The target is a bacterial core-binding (CB) domain-containing protein.

Target sequence: MKPDDSWVNDWRYGLVPEKEREVSGHLLGVFQDFWRWAQLDQKSKTTRQRYGGALHALGGWAVEQIAEGKASEDVYQLLVEATSGGDGPLIHLDSEEWQRELDMVCRKLYQFLVSQS

Starting nanobody, numbered sequentially along the chain: QVQLQESGGGLVQAGGSLRLSCATSTHISPNDNMAWFRQAPGKEREFVAVLLPVPGYTDYANSVKNRFTISRDNAKNTVYLQMNSLKPEDTAVYYCAATLPWRPSFADESKVNWGQGTQVTVSS

Structure prediction before any mutation:
């Protein structure tokens, strides 16, 4: 499942709705650019699902951080900070496998983010 | 706060079937993560089944695999647990649970929206 407008509707935390909608639009744009850069439409269904699940979870986590004032409202800066350490944020508390997949996707995302500077 | 209400529990003979339903008082997002848990007397609540719409993943506890099926009817805002080949050890209170679409983990119970529970009793 690749990033689309339905993800913006999912990322409704509810604390600061207008800000959340704005940053969700920016996150979606970054993830769609990443999807094209990584040529994920040309990958297996399993690979696309792994990336889609990871990016969807990361985006909602990012909206949450911004809404709570815990991270930069600059989506690009937030994503660089969240991924520059070689792992993503801890999201999959009950699945080491899913967390490893998230971390792998975040490492690839970091490569993309730094390639755009 | 979305409220979850389970129904369809009851008494059934071993080898029988039941379908549990989980409805909301308000519309749930098509991409909310949904799960079923159960708690037998004197035991901790345990995982039964999960549906993660993104990326389209389902999973089951080993004890119910191939006997239970989680499903969703978005038009009715209802999640189901089809329970086949029921055994006395399936006797428990069954709880529906939901998390926000980007929270695929049910491990942090403070972030989980729990239903009221419905009793399932399987007689031998």
């Amino acid at each position: 499942m690749k990033p689309d407008d339905s993800w913006v509707n999912d990322w409704r935390y509810g604390l600061v709705p207008e800000k959340e909608r704005e940053v969700s639009g920016h996150l979606l744009g970054v993830f769609q650019d990443f999807w094209r850069w990584a040529q994920l439409d040309q990958k297996s269904k399993t690979t696309r699902q792994r990336y889609g699940g990871a990016l969807h979870a990361l985006g909602g986590w990012a909206v949450e951080q911004i809404a709570e004032g815990k991270a930069s409202e600059d989506v690009y800066q937030l994503l660089v900070e969240a991924t520059s350490g070689g792992d993503g944020p801890l999201i999959h508390l009950d699945s080491e496998e899913w967390q490893r997949e998230l971390d792998m996707v975040c490492r690839k995302l970091y490569q993309f983010l730094v390639s755009q500077s | 706060q979305v409220q979850l209400q389970e129904s369809g529990g009851g008494l059934v003979q071993a080898g029988g079937s039941l379908r549990l339903s989980c409805a909301t008082s308000t519309h749930i997002s098509p991409n909310d993560n949904m799960a079923w848990f159960r708690q037998a007397p004197g035991k901790e609540r345990e995982f039964v089944a999960v549906l993660l719409p993104v990326p389209g993943y389902t999973d089951y506890a080993n004890s119910v695999k191939n006997r239970f099926t989680i499903s969703r009817d978005n038009a009715k805002n209802t999640v189901y647990l089809q329970m086949n080949s029921l055994k006395p050890e399936d006797t428990a209170v069954y709880y529906c649970a939901a998390t926000l679409p980007w929270r695929p983990s049910f491990a942090d119970e403070s972030k989980v929206n729990w239903g009221q529970g419905t009793q399932v009793t399987v007689s031998s």

All structures and binding outcomes here were computed, not measured.

## Trial 1: position 52

The change p.Leu52Tyr replaced a CDR2 leucine that rested against target Trp98. Carrying it, the binder was predicted to attach less firmly than the parent sequence, the best design so far. Tyr52 still met Trp98, but binder Pro55 lost its packing against target Gly53 and Trp98, so the larger ring may have disturbed that proline. The change was dropped.

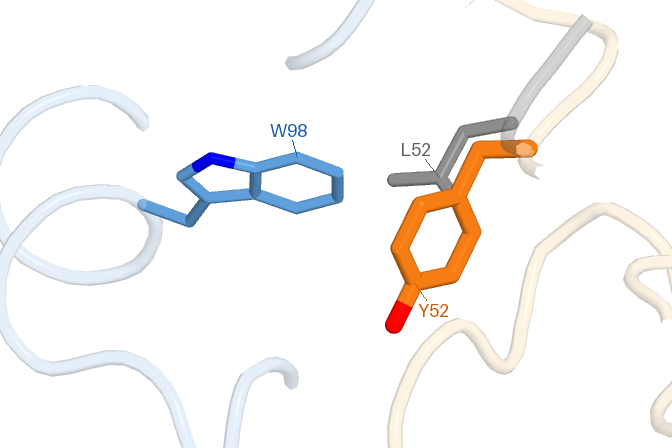
The change p.Leu52Tyr beside target Trp98, with the old side chain gray, the new one orange and the target blue. In every panel, a dashed line is a polar contact in that particular model; only those that persist from model to model count as bonds in the text.

## Trial 2: positions 52, 55 and 108

Next came p.Leu52Tyr + p.Pro55Leu + p.Asp108Leu. Leu52 and Pro55 had touched target Trp98, Pro55 also engaged target Gln49 and Gly53, and CDR3 Asp108 grazed target Leu93. In this binder, the combination boosted predicted binding and became the parent sequence.

Tyr52 and Leu55 both lay against Trp98, Leu108 packed against Leu93, and binder Ser29 gained a hydrogen bond to target Asp10. Better cover of hydrophobic side chains plausibly helped, although no single change could be credited.

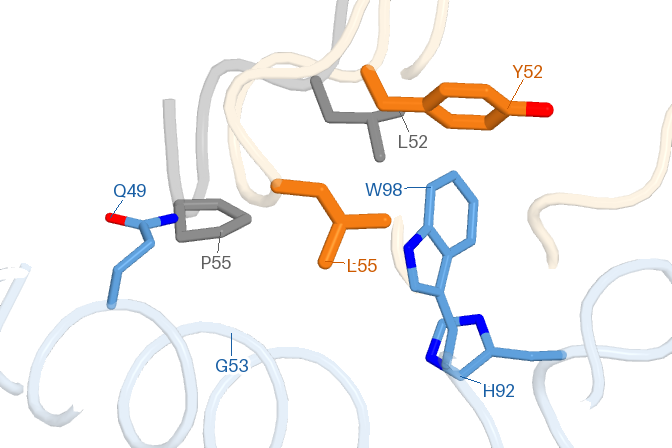
The changes p.Leu52Tyr + p.Pro55Leu near target Gln49, Gly53, His92 and Trp98.

## Trial 3: position 102

The change p.Trp102Asn removed a CDR3 tryptophan that nestled among target Trp11, Ala57, Gly60 and Trp61 and hydrogen-bonded to Glu64 and the Gly60 backbone. The variant was expected to fall far short of the parent sequence and was discarded. No reliable pose emerged, but a small polar amide probably could not fill the indole's place against these helices.

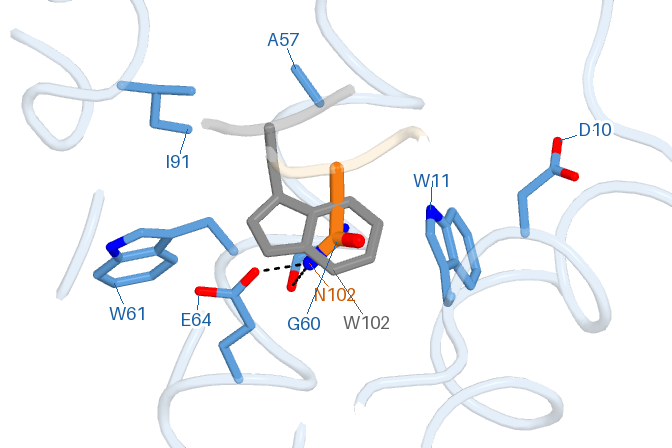
The change p.Trp102Asn among target Trp11, Ala57, Gly60, Trp61 and Glu64.

## Trial 4: positions 102, 103 and 106

The set p.Trp102Phe + p.Arg103Asp + p.Phe106His altered that same tryptophan, an arginine salt-bridged to target Glu64, and a phenylalanine that brushed target Asp94. Predictions indicated that, if tested, it should come out far behind the parent sequence, which stayed. The variant could not be placed confidently. Asp103 might have repelled Glu64, and Phe102 lacked the indole's hydrogen-bond donor, but these effects were inseparable.

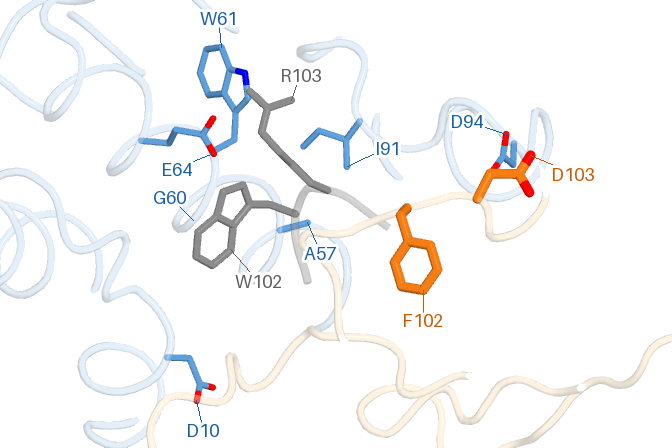
The changes p.Trp102Phe + p.Arg103Asp, overlaid on the earlier pose, near target Gly60, Trp61, Glu64 and Asp94.

## Trial 5: positions 55, 101 and 104

In p.Leu55Asp + p.Pro101Asp + p.Pro104Met, the outgoing leucine had touched target Trp98, Pro101 target His56, and Pro104 target Ile91 and His92. The modelled variant seemed to bind far less strongly than the parent sequence and was rejected. Its pose was uncertain. Placing charges on packing surfaces or loosening CDR3 by removing prolines could each have hurt.

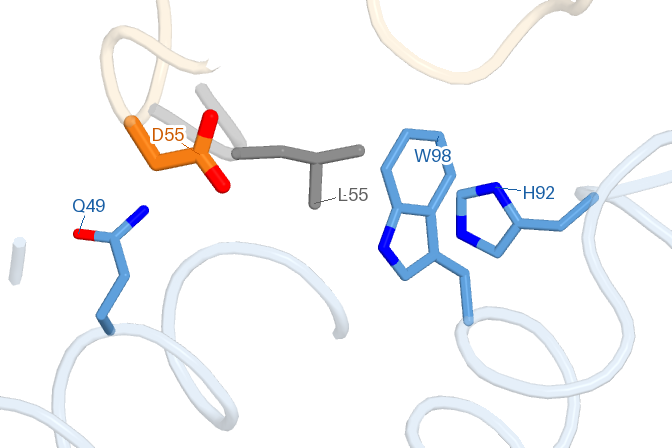
The change p.Leu55Asp, overlaid on the earlier pose, near target Gln49, His92 and Trp98.

## Trial 6: positions 26, 54 and 108

Before p.Thr26Gln + p.Val54Asn + p.Leu108Val, CDR1 Thr26 skimmed target Arg12, CDR2 Val54 met target Met1 and His56, and Leu108 met target Leu93. For this variant, the interface was computed to bind much worse, and the changes were dropped. Asn54 touched target Gly53 instead, while Gln26 and Val108 made no lasting contact. Lost hydrophobic packing was a likely cause.

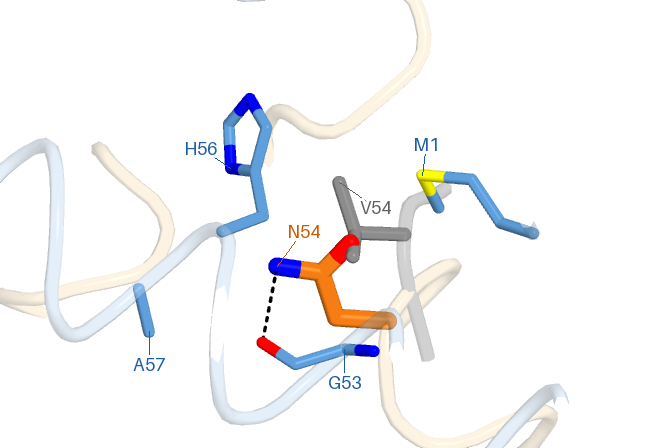
The change p.Val54Asn near target Met1, Gly53, His56 and Ala57.

## Trial 7: position 100

The change p.Leu100His replaced a CDR3 leucine lying against target Tyr13. Carrying it, the binder was predicted to attach more firmly, and it became the parent sequence. His100 kept the Tyr13 contact, and binder Trp102 gained packing against target Glu64. A flat, partly polar ring may have suited the tyrosine better than a branched chain.

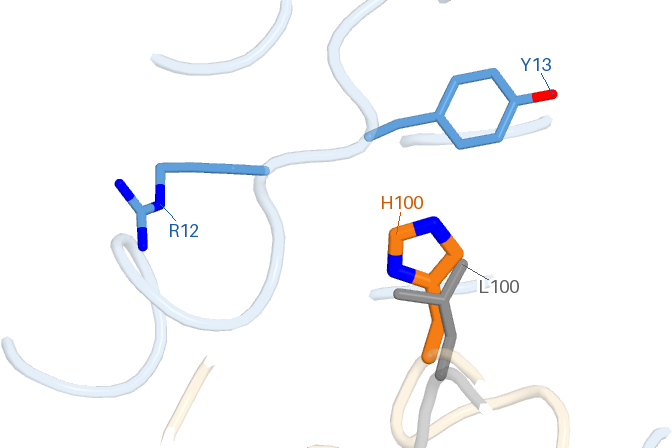
The change p.Leu100His beside target Arg12 and Tyr13.

## Trial 8: position 104

With p.Pro104Tyr, CDR3 gave up a proline that touched target loop residues Ile91 and His92. In this binder, the change boosted predicted binding and was carried forward.

Tyr104 hydrogen-bonded to target His56 and packed against target Ala57, His92 and Trp98, while the binder's Phe106 backbone bonded to target Asp94. The ring's reach and polar tip apparently outweighed the loss of hydrogen bonds from binder Ser29 and Trp102.

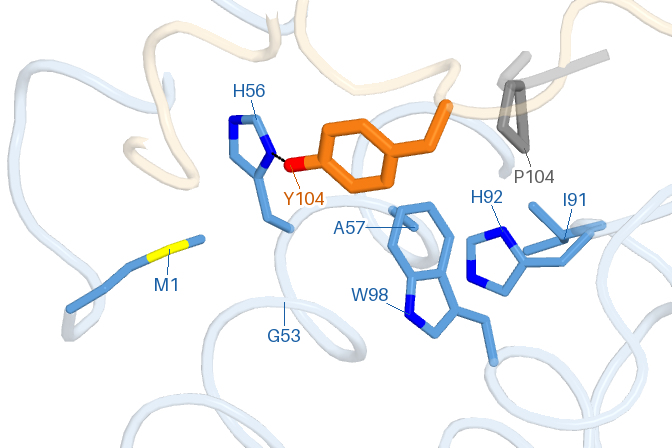
The change p.Pro104Tyr among target His56, Ala57, Ile91, His92 and Trp98.

## Trial 9: position 31

The change p.Asn31Ser shortened a CDR1 residue that hydrogen-bonded to target Asp10. The variant was expected to roughly equal the parent sequence in binding and was not adopted. Ser31 hardly reached Asp10, and binder Trp102 lost its packing against target Ala57, suggesting that neither contact was decisive.

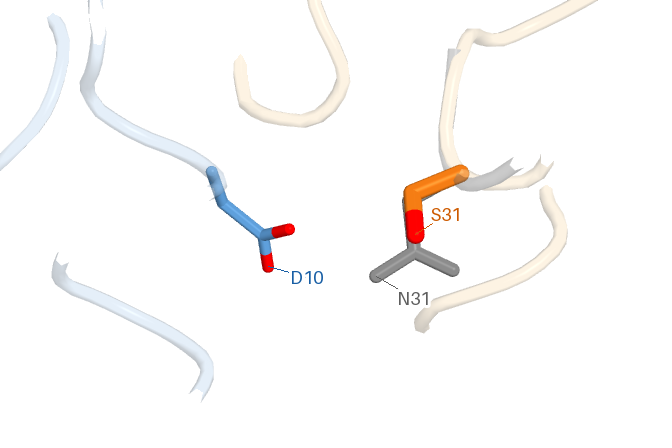
The change p.Asn31Ser beside target Asp10.

## Trial 10: positions 55, 100 and 104

The set p.Leu55Pro + p.His100Leu + p.Tyr104Pro restored three starting residues. Leu55 had engaged target Met1, Gln49 and Trp98; His100, target Tyr13; and Tyr104, target His56, Ala57, His92 and Trp98. The variant was predicted to come out far behind the parent sequence if tested, and was set aside. It gave no dependable pose. Evidently the remaining Tyr52 and Leu108 could not sustain the modelled gains by themselves.

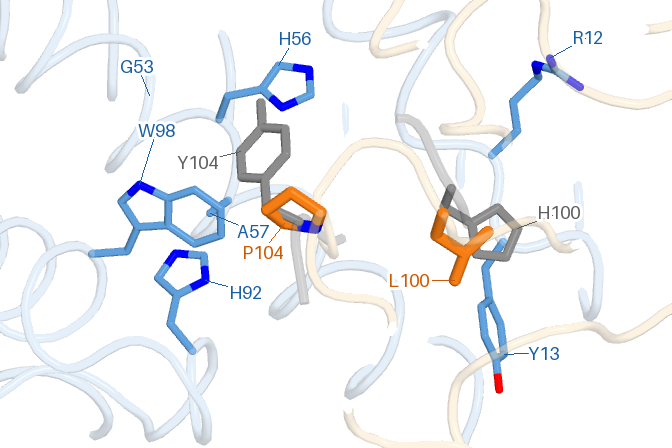
The changes p.His100Leu + p.Tyr104Pro near target Tyr13, His56, Ala57, His92 and Trp98.

## Trial 11: position 52

The change p.Tyr52Phe removed the hydroxyl from a ring resting on target Trp98. The modelled variant seemed to bind about as strongly as the parent sequence, which was retained. Phe52 made the same contact, so the hydroxyl probably contributed little.

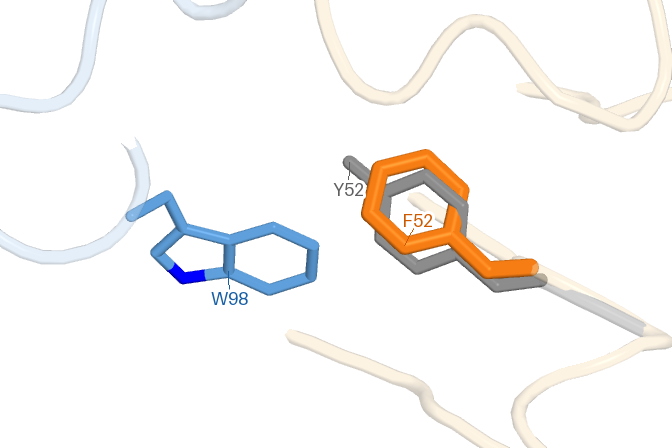
The change p.Tyr52Phe beside target Trp98.

## Trial 12: position 102

In p.Trp102Leu, leucine replaced the tryptophan touching target Trp11, His56, Ala57, Gly60, Trp61 and Glu64. The interface was computed to bind much worse, so tryptophan stayed.

Leu102 met only His56, and the pose shifted. Despite new hydrogen bonds elsewhere, binder Arg103 lost its salt bridge and binder Tyr104 its bond to His56. The site seemed to need the indole's breadth as well as its hydrophobicity.

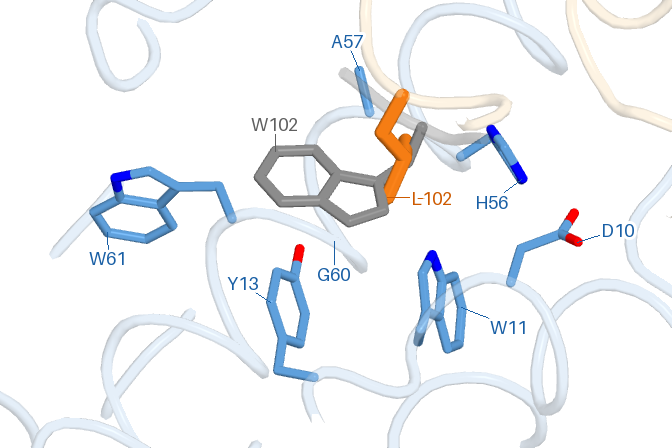
The change p.Trp102Leu among target Trp11, His56, Ala57, Gly60 and Trp61.

## Trial 13: position 105

The change p.Ser105Lys replaced a CDR3 serine hydrogen-bonded to target Asp94. Carrying it, the binder was predicted to attach far less firmly, and serine stayed. No trustworthy pose was found. Although its charge complemented aspartate, lysine may have been too long to fit beside this loop.

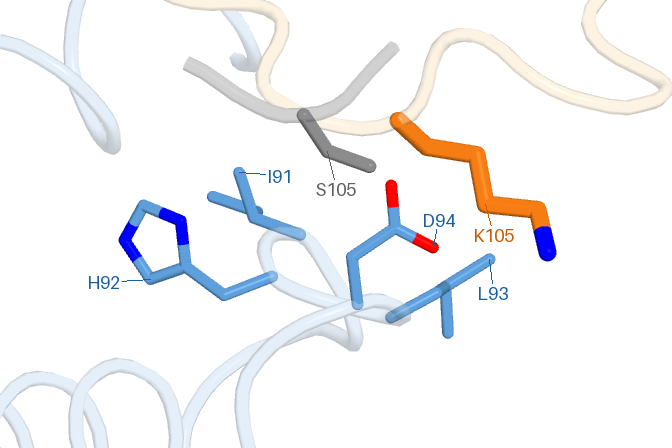
The change p.Ser105Lys near target Ile91, His92, Leu93 and Asp94.

## Trial 14: position 104

The change p.Tyr104Gly removed the side chain spanning target His56, Ala57, His92 and Trp98. The variant was expected to fall far short of the parent sequence and was discarded. Gly104 only grazed target Ile91 and His92, and binder Phe106 lost its backbone bond to target Asp94. An empty space and a more flexible CDR3 were plausible causes.

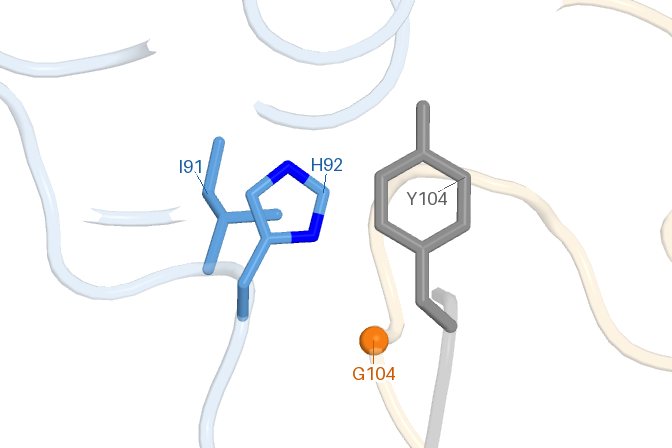
The change p.Tyr104Gly near target Ile91 and His92, with the old binder overlaid on the new pose.

## Trial 15: position 101

The change p.Pro101His replaced a CDR3 proline that leaned on target Asp10. Predictions indicated that, if tested, it should come out far behind the parent sequence, so proline stayed. Without a credible pose, contacts could not explain the result, though proline may have held the loop in shape for neighbouring Trp102.

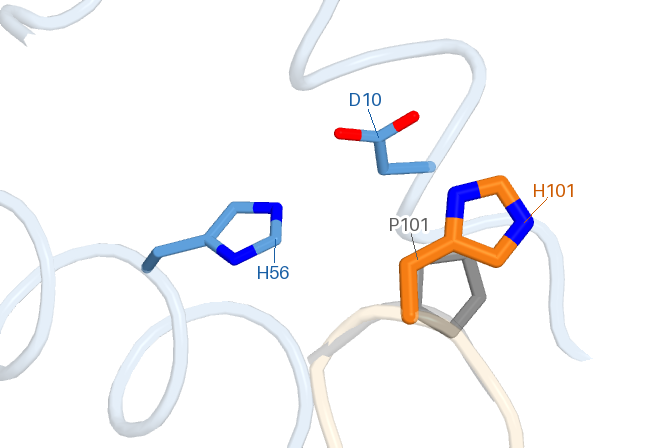
The change p.Pro101His near target Asp10 and His56.

## What the target wants

The best design, from trial 8, carried p.Leu52Tyr + p.Pro55Leu + p.Leu100His + p.Pro104Tyr + p.Asp108Leu. It was predicted to bind far better than the start, with a confidently modelled interface.

Final sequence: QVQLQESGGGLVQAGGSLRLSCATSTHISPNDNMAWFRQAPGKEREFVAVLYPVLGYTDYANSVKNRFTISRDNAKNTVYLQMNSLKPEDTAVYYCAATHPWRYSFALESKVNWGQGTQVTVSS

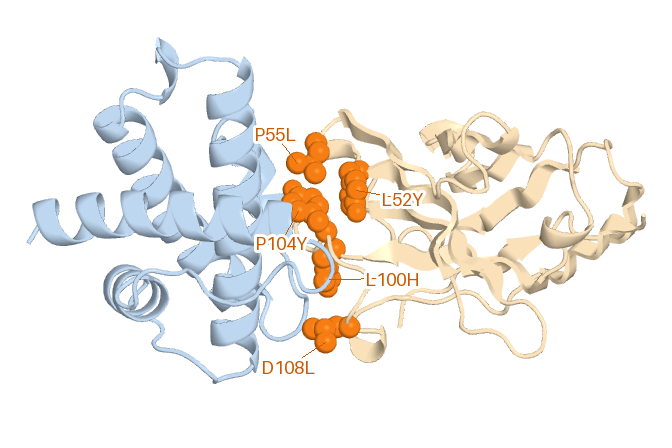
The final complex, with the target pale blue, the binder pale orange and side chains differing from the start as orange spheres.

The predictions favored an interface carried by CDR3: a broad tryptophan at 102 against the target's helices, tyrosine at 104 reaching target His56 and Trp98, and histidine at 100 beside target Tyr13. They also favored keeping proline at 101 and a small hydrogen-bonding serine at 105 facing target Asp94. Support for arginine at 103 opposite target Glu64, and for hydrophobic residues at 54, 55 and 108, came only from modelled contacts and combined changes.

In the final background, binder position 52 accepted tyrosine or phenylalanine, and position 31 asparagine or serine. The predictions argued against shrinking 102 or 104, putting bulky residues at 101 or 105 and, less certainly, placing acidic groups beside target Trp98 or Glu64.